Tuning an antibody Fv against a Burkholderiales transposase family protein

The target is a transposase family protein from Burkholderiales, possibly a single domain of it: MILSTEALFTAALGLQSPWQVKHVELDTAKHRIDFDVQCNAKRLSCPHCGHADQGVHDRISKSWRHLDFIQSEAWLHADGPRVDGTACGKTTLVPAPGATAGSG

The starting Fv, with its heavy (H:) and light (L:) chains each numbered sequentially: VH: QVQLVQSGAEVKKPGASVKVSCKASGYTFENSLLHWVRQAPGQGLEYMGWIFPGLGMTNYAQKFQGRVTMTRDTSISTVYMEVRRLRSDDTAVYYCATGLYGSTVWGQGTLVTVSS VL: DIVMTQSPSSLSASVGDRVTITCRASQNIGGLLHWYQHEPGKAPKLLIYAADNLAGGVTSRFSGSGSGTDFTLTISTLQPEDFATYYCLQSSYGSETFGGGTKVDIK

A model of the two together, with the target as the first chain:
Amino acid sequence: MILSTEALFTAALGLQSPWQVKHVELDTAKHRIDFDVQCNAKRLSCPHCGHADQGVHDRISKSWRHLDFIQSEAWLHADGPRVDGTACGKTTLVPAPGATAGSG
Amino acid sequence: QVQLVQSGAEVKKPGASVKVSCKASGYTFENSLLHWVRQAPGQGLEYMGWIFPGLGMTNYAQKFQGRVTMTRDTSISTVYMEVRRLRSDDTAVYYCATGLYGSTVWGQGTLVTVSS
Amino acid sequence: DIVMTQSPSSLSASVGDRVTITCRASQNIGGLLHWYQHEPGKAPKLLIYAADNLAGGVTSRFSGSGSGTDFTLTISTLQPEDFATYYCLQSSYGSETFGGGTKVDIK
Repeated sequence: MILSTEALFTAALGLQSPWQVKHVELDTAKHRIDFDVQCNAKRLSCPHCGHADQGVHDRISKSWRHLDFIQSEAWLHADGPRVDGTACGKTTLVPAPGATAGSG
Repeated sequence: QVQLVQSGAEVKKPGASVKVSCKASGYTFENSLLHWVRQAPGQGLEYMGWIFPGLGMTNYAQKFQGRVTMTRDTSISTVYMEVRRLRSDDTAVYYCATGLYGSTVWGQGTLVTVSS
Repeated sequence: DIVMTQSPSSLSASVGDRVTITCRASQNIGGLLHWYQHEPGKAPKLLIYAADNLAGGVTSRFSGSGSGTDFTLTISTLQPEDFATYYCLQSSYGSETFGGGTKVDIK
């Protein structure tokens, strides 16, 4: 498959598996680019206790600002997973990836 | 329907430059990568690089770094690909292509002949 | 850049034959390997994407396998319309590279 726009921006945003760009929307008139980012893994490490292969409890919609791309304001949008930590007993949001601001 | 239409064939001398255009229609030009691939006579397909027209971002295969420049004019949905310092082994058919919705659309090809 | 080594460069076969074509990547590309069919005078046609997924509208006579560095395209029962040149294409690491191609000719 010829390299897709989504694969390009997954790399440019510094996203690593299981996080990837699913959709890119550029609005040149508004000087804005929006990235829909997803994590499709069904099992993740718990951010609180560190145990691997924990189930996803739910997902929370998040949006955050990224550094500009050229002259366009960049925003990331994700349904961020919360995992059930079996060792700690806590439901913990997996941190949003990629942005140095870490706004999620 | 998605369509890519390229400029006509060119004959050039070694050391000259060539600029091939690729006009897109039927999709949102700014939001999709546009790729360039060439095929020399009797040879396989050779990947040259891509441009993202909405931002003007480019990436060139290592073989073409320093000799190839891709630009665009979004007002006419057109990408330009220029090869400088042409050599006889740059003789090829040059294609633009875009990947959309799990498929690939190719331009009709542009023959560039480099001969003394 | 990643180098793709495709073999054989050409082969002769008869209708009904089983054909196997291989590609090797110079470094691990995961499953990001695609197969194209190219007939002279036509645009290349996607057959297999991401190593083993059949592209829409492509006959199940085509199949792909492999991961990491070694990949295979198989045509189970060669048909007259399958005489073409086949290319692998890798799409890892923000760029793409074609293999050298395999020309499948009528015996």

All structures and effects on binding described here are computed predictions, not measurements.

Q: H:Met57 in CDR-H2 packs against target Phe9. What happens when H:p.Met57Gly removes its side chain?

A: The mutant is predicted to bind more weakly, so methionine stays. No reliable bound structure emerges, but a likely cost is the loss of hydrophobic cover for the target's aromatic ring.

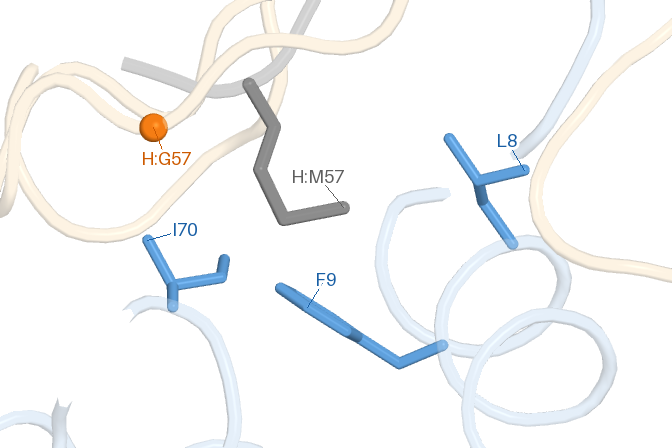
H:p.Met57Gly is shown with the old side chain in gray, the new residue in orange and target Leu8, Phe9 and Ile70 in blue. Dashes in these pictures mark polar contacts in a single prediction; a bond that most other predictions lack is treated as absent in the text.

Q: H:Gly102 in CDR-H3 just grazes target Met1. How does H:p.Gly102Leu fare?

A: It ranks lower and is dropped. Its placement on the target is uncertain. Leucine may lack room here, or the loop may need glycine's flexibility.

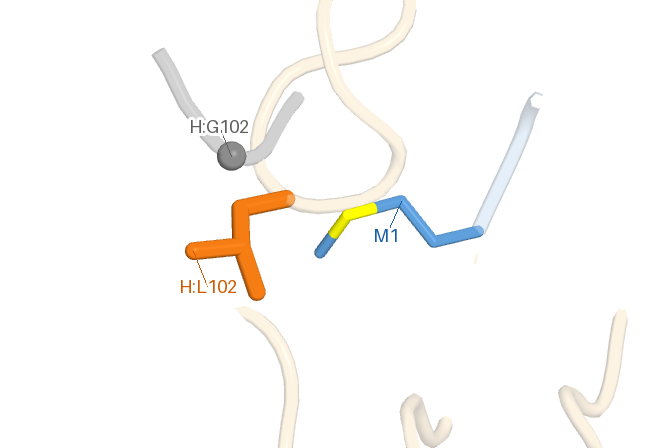
H:p.Gly102Leu is laid onto the parent's pose beside target Met1.

Q: H:Gly99, also in CDR-H3, has no lasting contact with the target. What does H:p.Gly99Ser do?

A: It is predicted to bind more tightly and becomes the parent. The serine rests against target Met1 and Ser4 and hydrogen bonds to the backbone of Ile2. A small hydroxyl side chain probably fills a gap while giving that backbone a polar partner.

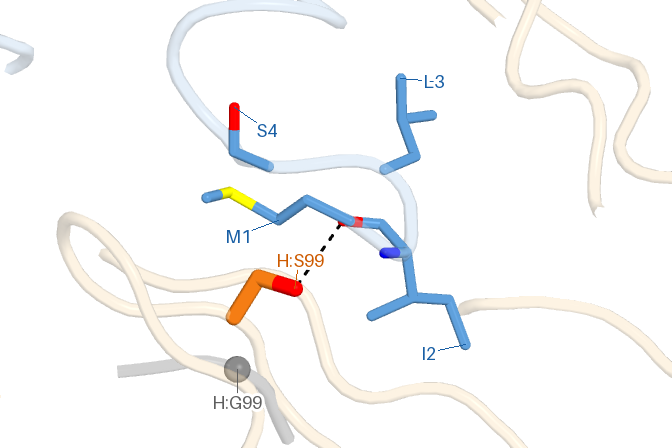
H:p.Gly99Ser is shown with target Met1, Ile2, Leu3 and Ser4.

Q: The ring of H:Phe52 in CDR-H2 lies against target Thr5 and Phe9. What follows from H:p.Phe52Asp?

A: Predicted binding is far weaker, and phenylalanine is kept. The mutant cannot be placed with confidence. Aspartate presumably gives up the ring's packing and brings a charge to a largely nonpolar patch, where shedding water is costly.

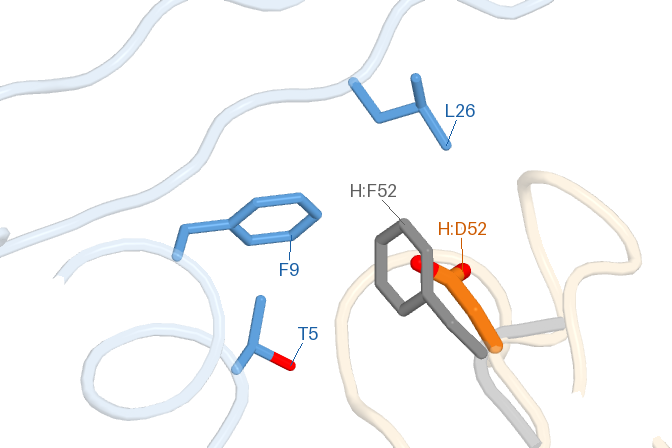
H:p.Phe52Asp is shown with target Thr5, Phe9 and Leu26.

Q: L:Ser91 in CDR-L3 lightly brushes target Met1 and Leu3. How does L:p.Ser91Tyr compare with the parent?

A: The substitution is expected to hurt and is left behind. With no dependable structure to inspect, one guess is that tyrosine crowds the space holding the target's first residues.

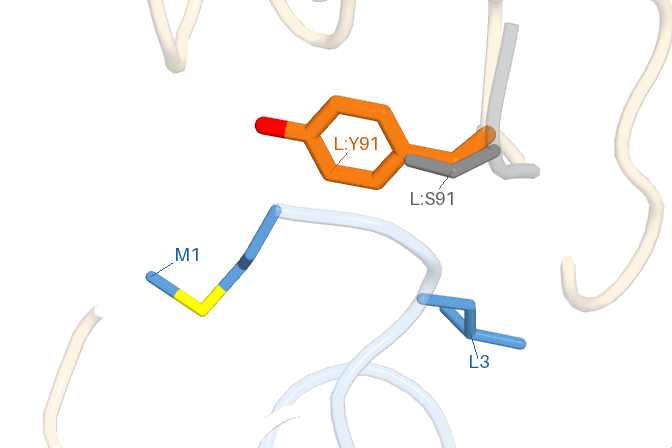
L:p.Ser91Tyr appears beside target Met1 and Leu3.

Q: H:Gly54 in CDR-H2 makes glancing contact with target Leu26 and Thr28. What is the effect of H:p.Gly54Thr?

A: The mutant ranks lower, so glycine remains. How it would sit is unclear. Threonine branches close to the backbone and may resist a turn that glycine makes easily.

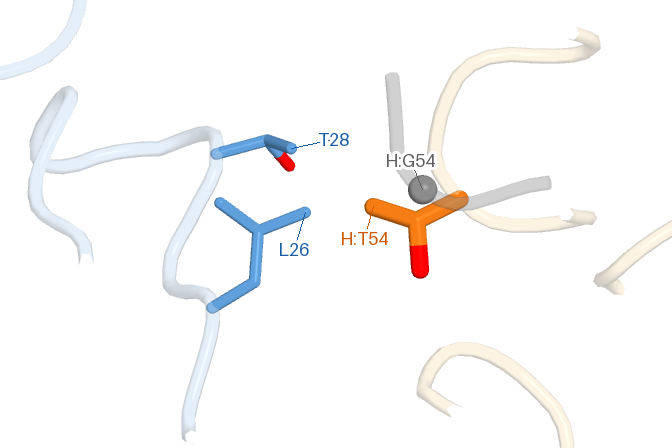
H:p.Gly54Thr appears beside target Leu26 and Thr28.

Q: H:Asn31 in CDR-H1 hydrogen bonds through its backbone to target Thr5. What comes of H:p.Asn31Ser?

A: Predicted binding is about the same, and the parent stands. Serine only skims target Thr5, Val24 and Leu26, and the hydrogen bond is no longer seen. This suggests that neither that bond nor the asparagine side chain is decisive.

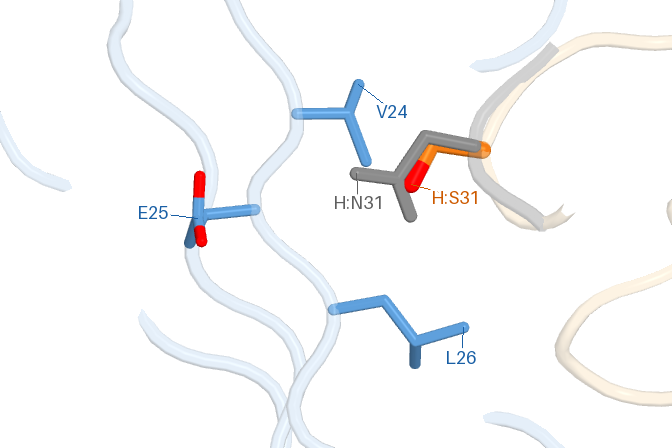
H:p.Asn31Ser is shown with target Val24, Glu25 and Leu26.

Q: H:Asn31 bonds to target Thr5, H:Gly54 grazes Leu26 and Thr28, and H:Tyr101 in CDR-H3 has no stable target contact. What if H:p.Asn31Trp, H:p.Gly54Thr and H:p.Tyr101Glu come together?

A: The combination is predicted to bind more weakly, and none of it is kept. Its bound arrangement is unresolved. The threonine already ranks lower alone and may contribute, but the effects of the other two cannot be separated.

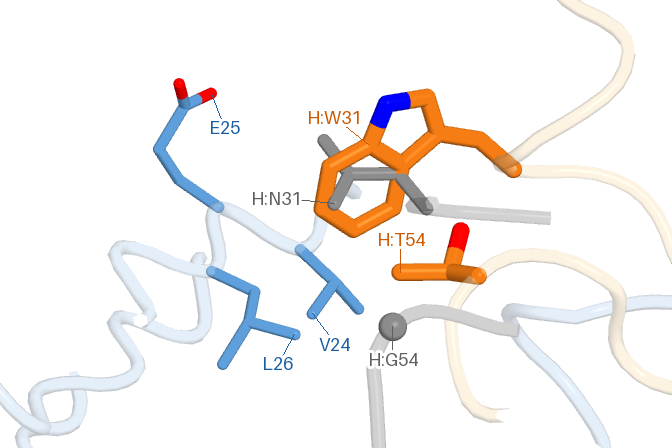
H:p.Asn31Trp and H:p.Gly54Thr are shown with target Val24, Glu25 and Leu26.

Q: In the current parent, H:Met57 leans on target Ile70. Where does H:p.Met57Phe rank?

A: Lower, so methionine stays again. Phenylalanine still meets target Ile70, and H:Asn31 gains a hydrogen bond to the backbone of target Leu26, so the contacts do not explain the drop. Since glycine also ranks lower, the site may prefer a side chain that is both hydrophobic and flexible.

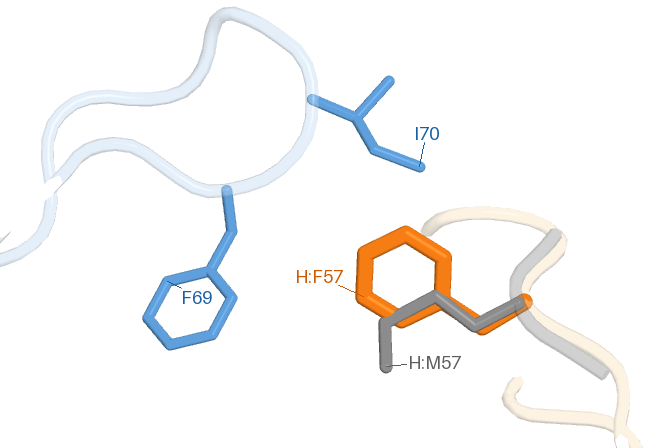
H:p.Met57Phe appears beside target Phe69 and Ile70.

Q: H:Leu33 in CDR-H1 nestles among target Leu3, Ser4, Thr5 and Leu8, and its backbone hydrogen bonds to Thr5. What does H:p.Leu33Phe do?

A: It is expected to hurt greatly and is discarded. No convincing complex is predicted. The residue sits closely surrounded where the target's opening loop enters a helix, and a rigid ring is probably too large.

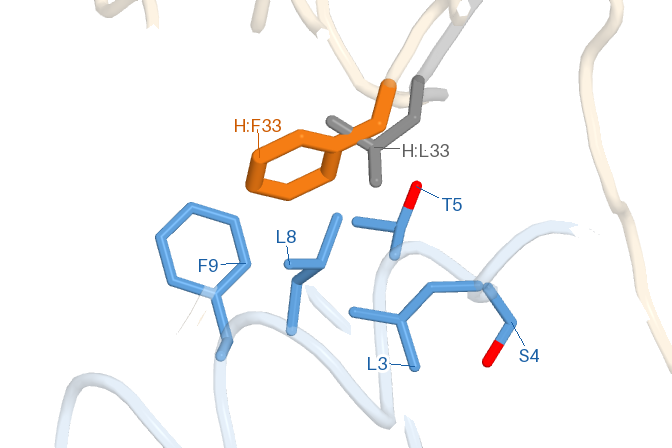
H:p.Leu33Phe is shown with target Leu3, Ser4, Thr5, Leu8 and Phe9.

Q: Starting from that same leucine and its contacts, how does H:p.Leu33Pro fare?

A: This mutant is predicted to bind more tightly and takes over as parent. Proline keeps target Ser4, Thr5 and Leu8 but gives up Leu3 and, having no backbone NH, the hydrogen bond. H:Leu55 and H:Met57 now reach target Phe9, with the methionine leaving Ile70. The compact ring may steady CDR-H1 and let the helix settle against CDR-H2.

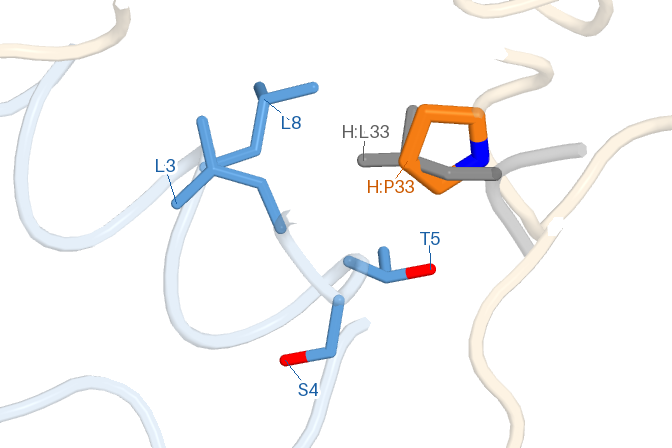
H:p.Leu33Pro is shown with target Leu3, Ser4, Thr5 and Leu8.

Q: H:Glu30 in CDR-H1 scarcely reaches target Leu26. What changes with H:p.Glu30Met?

A: The ranking is essentially unchanged, and glutamate is retained. Methionine only brushes target Leu26 and Thr28, so this position is probably too peripheral for the switch from charged to nonpolar to matter.

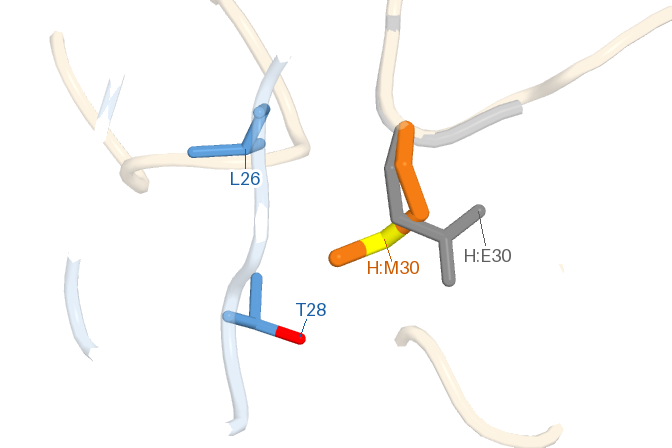
H:p.Glu30Met appears beside target Leu26 and Thr28.

Q: H:Asn31 bonds to target Thr5, H:Pro33 meets Ser4, Thr5 and Leu8, and H:Phe52 covers Thr5 and Phe9. What results from combining H:p.Asn31Ala, H:p.Pro33Leu and H:p.Phe52Trp?

A: The mutant ranks far lower, leaving the parent in place. Alanine keeps the backbone bond, leucine regains its earlier contacts, and tryptophan adds target Val24, Leu26 and Ile33. Elsewhere, however, H:Leu55 loses target Phe9, H:Trp106 loses Ile2 and L:Ser91 loses Leu3. Undoing the proline likely costs something, and the larger ring may shift the target, but their shares of the loss are unknown.

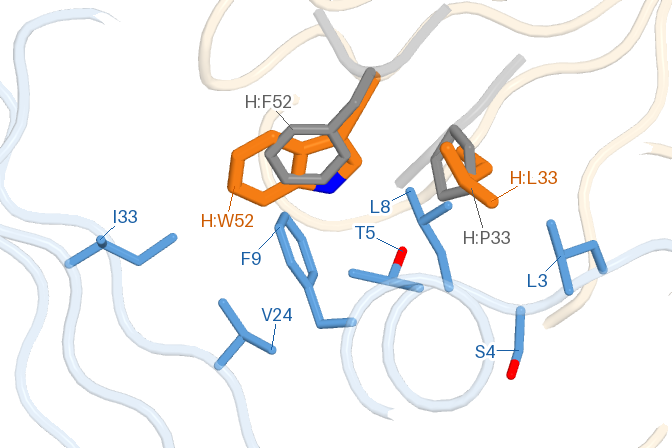
H:p.Pro33Leu and H:p.Phe52Trp are shown with target residues including Thr5, Leu8, Phe9, Val24 and Ile33.

Q: H:Gly54 still lies at the fringe of target Leu26 and Thr28. What about H:p.Gly54Leu?

A: Much weaker binding is predicted, and glycine stays. The mutant has no trustworthy pose. With threonine and leucine both disfavored, this turn seems to need glycine's small size or its backbone freedom.

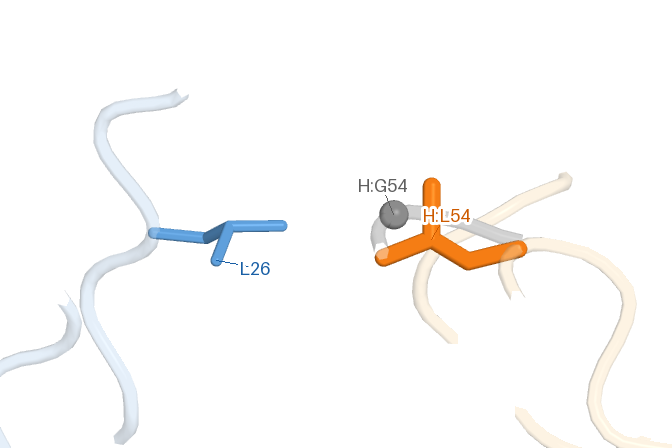
H:p.Gly54Leu appears beside target Leu26.

Q: H:Pro33 touches target Ser4, Thr5 and Leu8, and H:Gly102 grazes Met1. L:Glu96 in CDR-L3 lies along target Ile2 and Leu3 and bonds to the Leu3 backbone. How do H:p.Pro33Leu, H:p.Gly102Asp and L:p.Glu96Asp fare together?

A: They are expected to hurt and are not adopted. Leucine restores its old contacts, H:Asp102 hardly touches target Met1, and L:Asp96 keeps the hydrogen bond but loses the packing. Target Ile2 gains H:Tyr47 and H:Ser99 while losing H:Trp106, target Ile70 regains H:Met57, and target Phe9 loses H:Leu55. The missing proline and the shorter light-chain acid are plausible causes, though this mutant isolates neither.

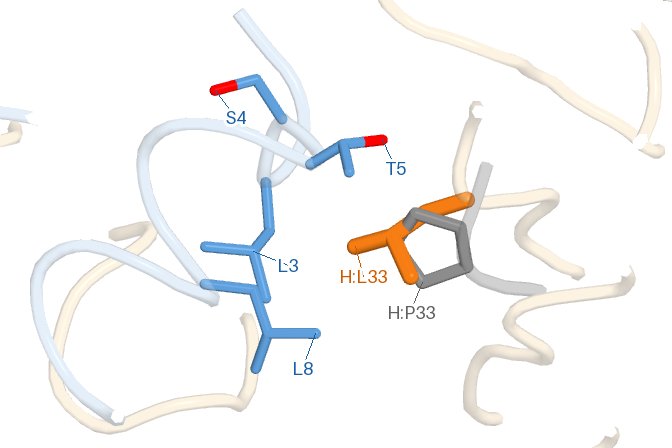
H:p.Pro33Leu is shown with target Leu3, Ser4, Thr5 and Leu8.

Q: H:Leu34 in CDR-H1 has no persistent target contact, H:Thr104 in CDR-H3 only grazes target Ile2, and L:Gly94 in CDR-L3 skims Leu3 and Ala11. What do H:p.Leu34Ile, H:p.Thr104Glu and L:p.Gly94Leu do together?

A: They are expected to help, and all three pass into the new parent. H:Ile34 still makes no steady contact. H:Glu104 lies against target Met1 and Ile2 and bonds to the Ile2 backbone, while L:Leu94 covers Leu8, Ala11 and Ala12 on the target helix. H:Met57 gains target Phe69 and H:Ser99 gains packing with Ile2, whereas H:Trp106 loses Ile2 and L:Tyr49 loses Met1. The added backbone bond and the covered nonpolar helix face could both contribute, but the credit belongs to the set.

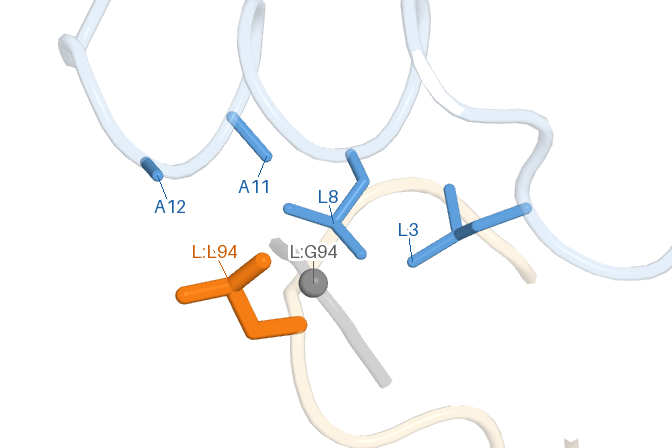
L:p.Gly94Leu is shown with target Leu3, Leu8, Ala11 and Ala12.

Q: H:Phe52 continues to rest on target Thr5 and Phe9. What is the effect of H:p.Phe52Tyr?

A: The mutant ranks about level with the parent, which is kept. Tyrosine preserves both contacts and adds target Leu26. The shared six-membered ring, which aspartate lacks, probably does the useful work.

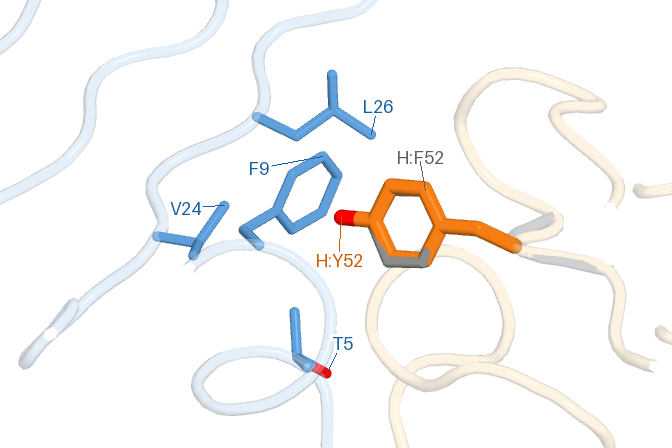
H:p.Phe52Tyr is shown with target Thr5, Phe9, Val24 and Leu26.

Q: H:Ser32 in CDR-H1 brushes target Thr5. H:Ser99 touches target Ile2 and Ser4, H:Glu104 touches Met1 and Ile2, and both bond to the Ile2 backbone. What happens with H:p.Ser32Gly, H:p.Ser99Tyr and H:p.Glu104Gln?

A: Binding is predicted to weaken, so the parent holds. Glycine still brushes target Thr5. Tyrosine packs against target Met1, Ile2 and Ser4, glutamine against Met1 and Ile2, and L:Tyr36, L:Tyr49 and L:Leu89 all gain Met1. Yet the bonds to the target Ile2 backbone disappear from both CDR-H3 positions and from L:Tyr36. Extra packing apparently cannot replace them, although no single substitution can be blamed.

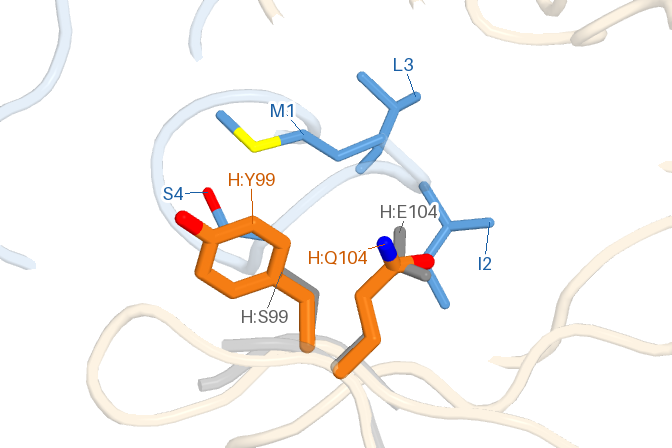
H:p.Ser99Tyr and H:p.Glu104Gln are shown with target Met1, Ile2, Leu3 and Ser4.

The best design overall carries H:p.Leu33Pro, H:p.Leu34Ile, H:p.Gly99Ser, H:p.Thr104Glu and L:p.Gly94Leu. It ranks far higher than the start, and its interface is predicted with moderate confidence.

Its sequence is: VH: QVQLVQSGAEVKKPGASVKVSCKASGYTFENSPIHWVRQAPGQGLEYMGWIFPGLGMTNYAQKFQGRVTMTRDTSISTVYMEVRRLRSDDTAVYYCATSLYGSEVWGQGTLVTVSS VL: DIVMTQSPSSLSASVGDRVTITCRASQNIGGLLHWYQHEPGKAPKLLIYAADNLAGGVTSRFSGSGSGTDFTLTISTLQPEDFATYYCLQSSYLSETFGGGTKVDIK

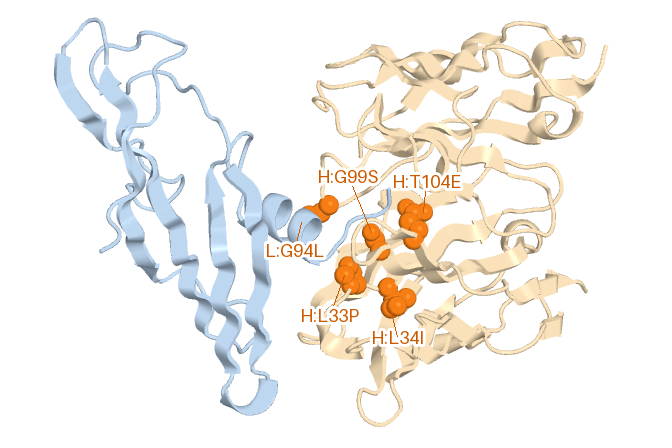
The whole final complex shows the target in pale blue and the binder in pale orange, with side chains that differ from the start as orange spheres.

Against this target, the predictions favor a binder that holds the first three residues by backbone and side chains alike. Polar groups supply the backbone bonds: L:His34 to target Met1, H:Ser99, H:Glu104 and L:Tyr36 to Ile2, and H:His35 and L:Glu96 to Leu3. L:Leu46, L:Leu89 and the small L:Ser91 pack around the same stretch.

Along the target helix and its neighbors, they favor nonpolar side chains of fitting size: compact H:Pro33 at the helix entrance, H:Trp50 on Leu8, phenylalanine or tyrosine at H:52 over Thr5 and Phe9, H:Leu55 on Phe9 and Leu26, and flexible H:Met57 among Phe9, Phe69 and Ile70. L:Leu94 extends this cover, though it and H:Glu104 are supported only as part of a group.

The predictions disfavor aromatic bulk at H:33 and L:91, aspartate at H:52, glycine or phenylalanine at H:57, and larger residues in place of H:Gly54 or H:Gly102. They also suggest keeping the hydrogen bonds to the target's backbone in preference to trading them for more packing.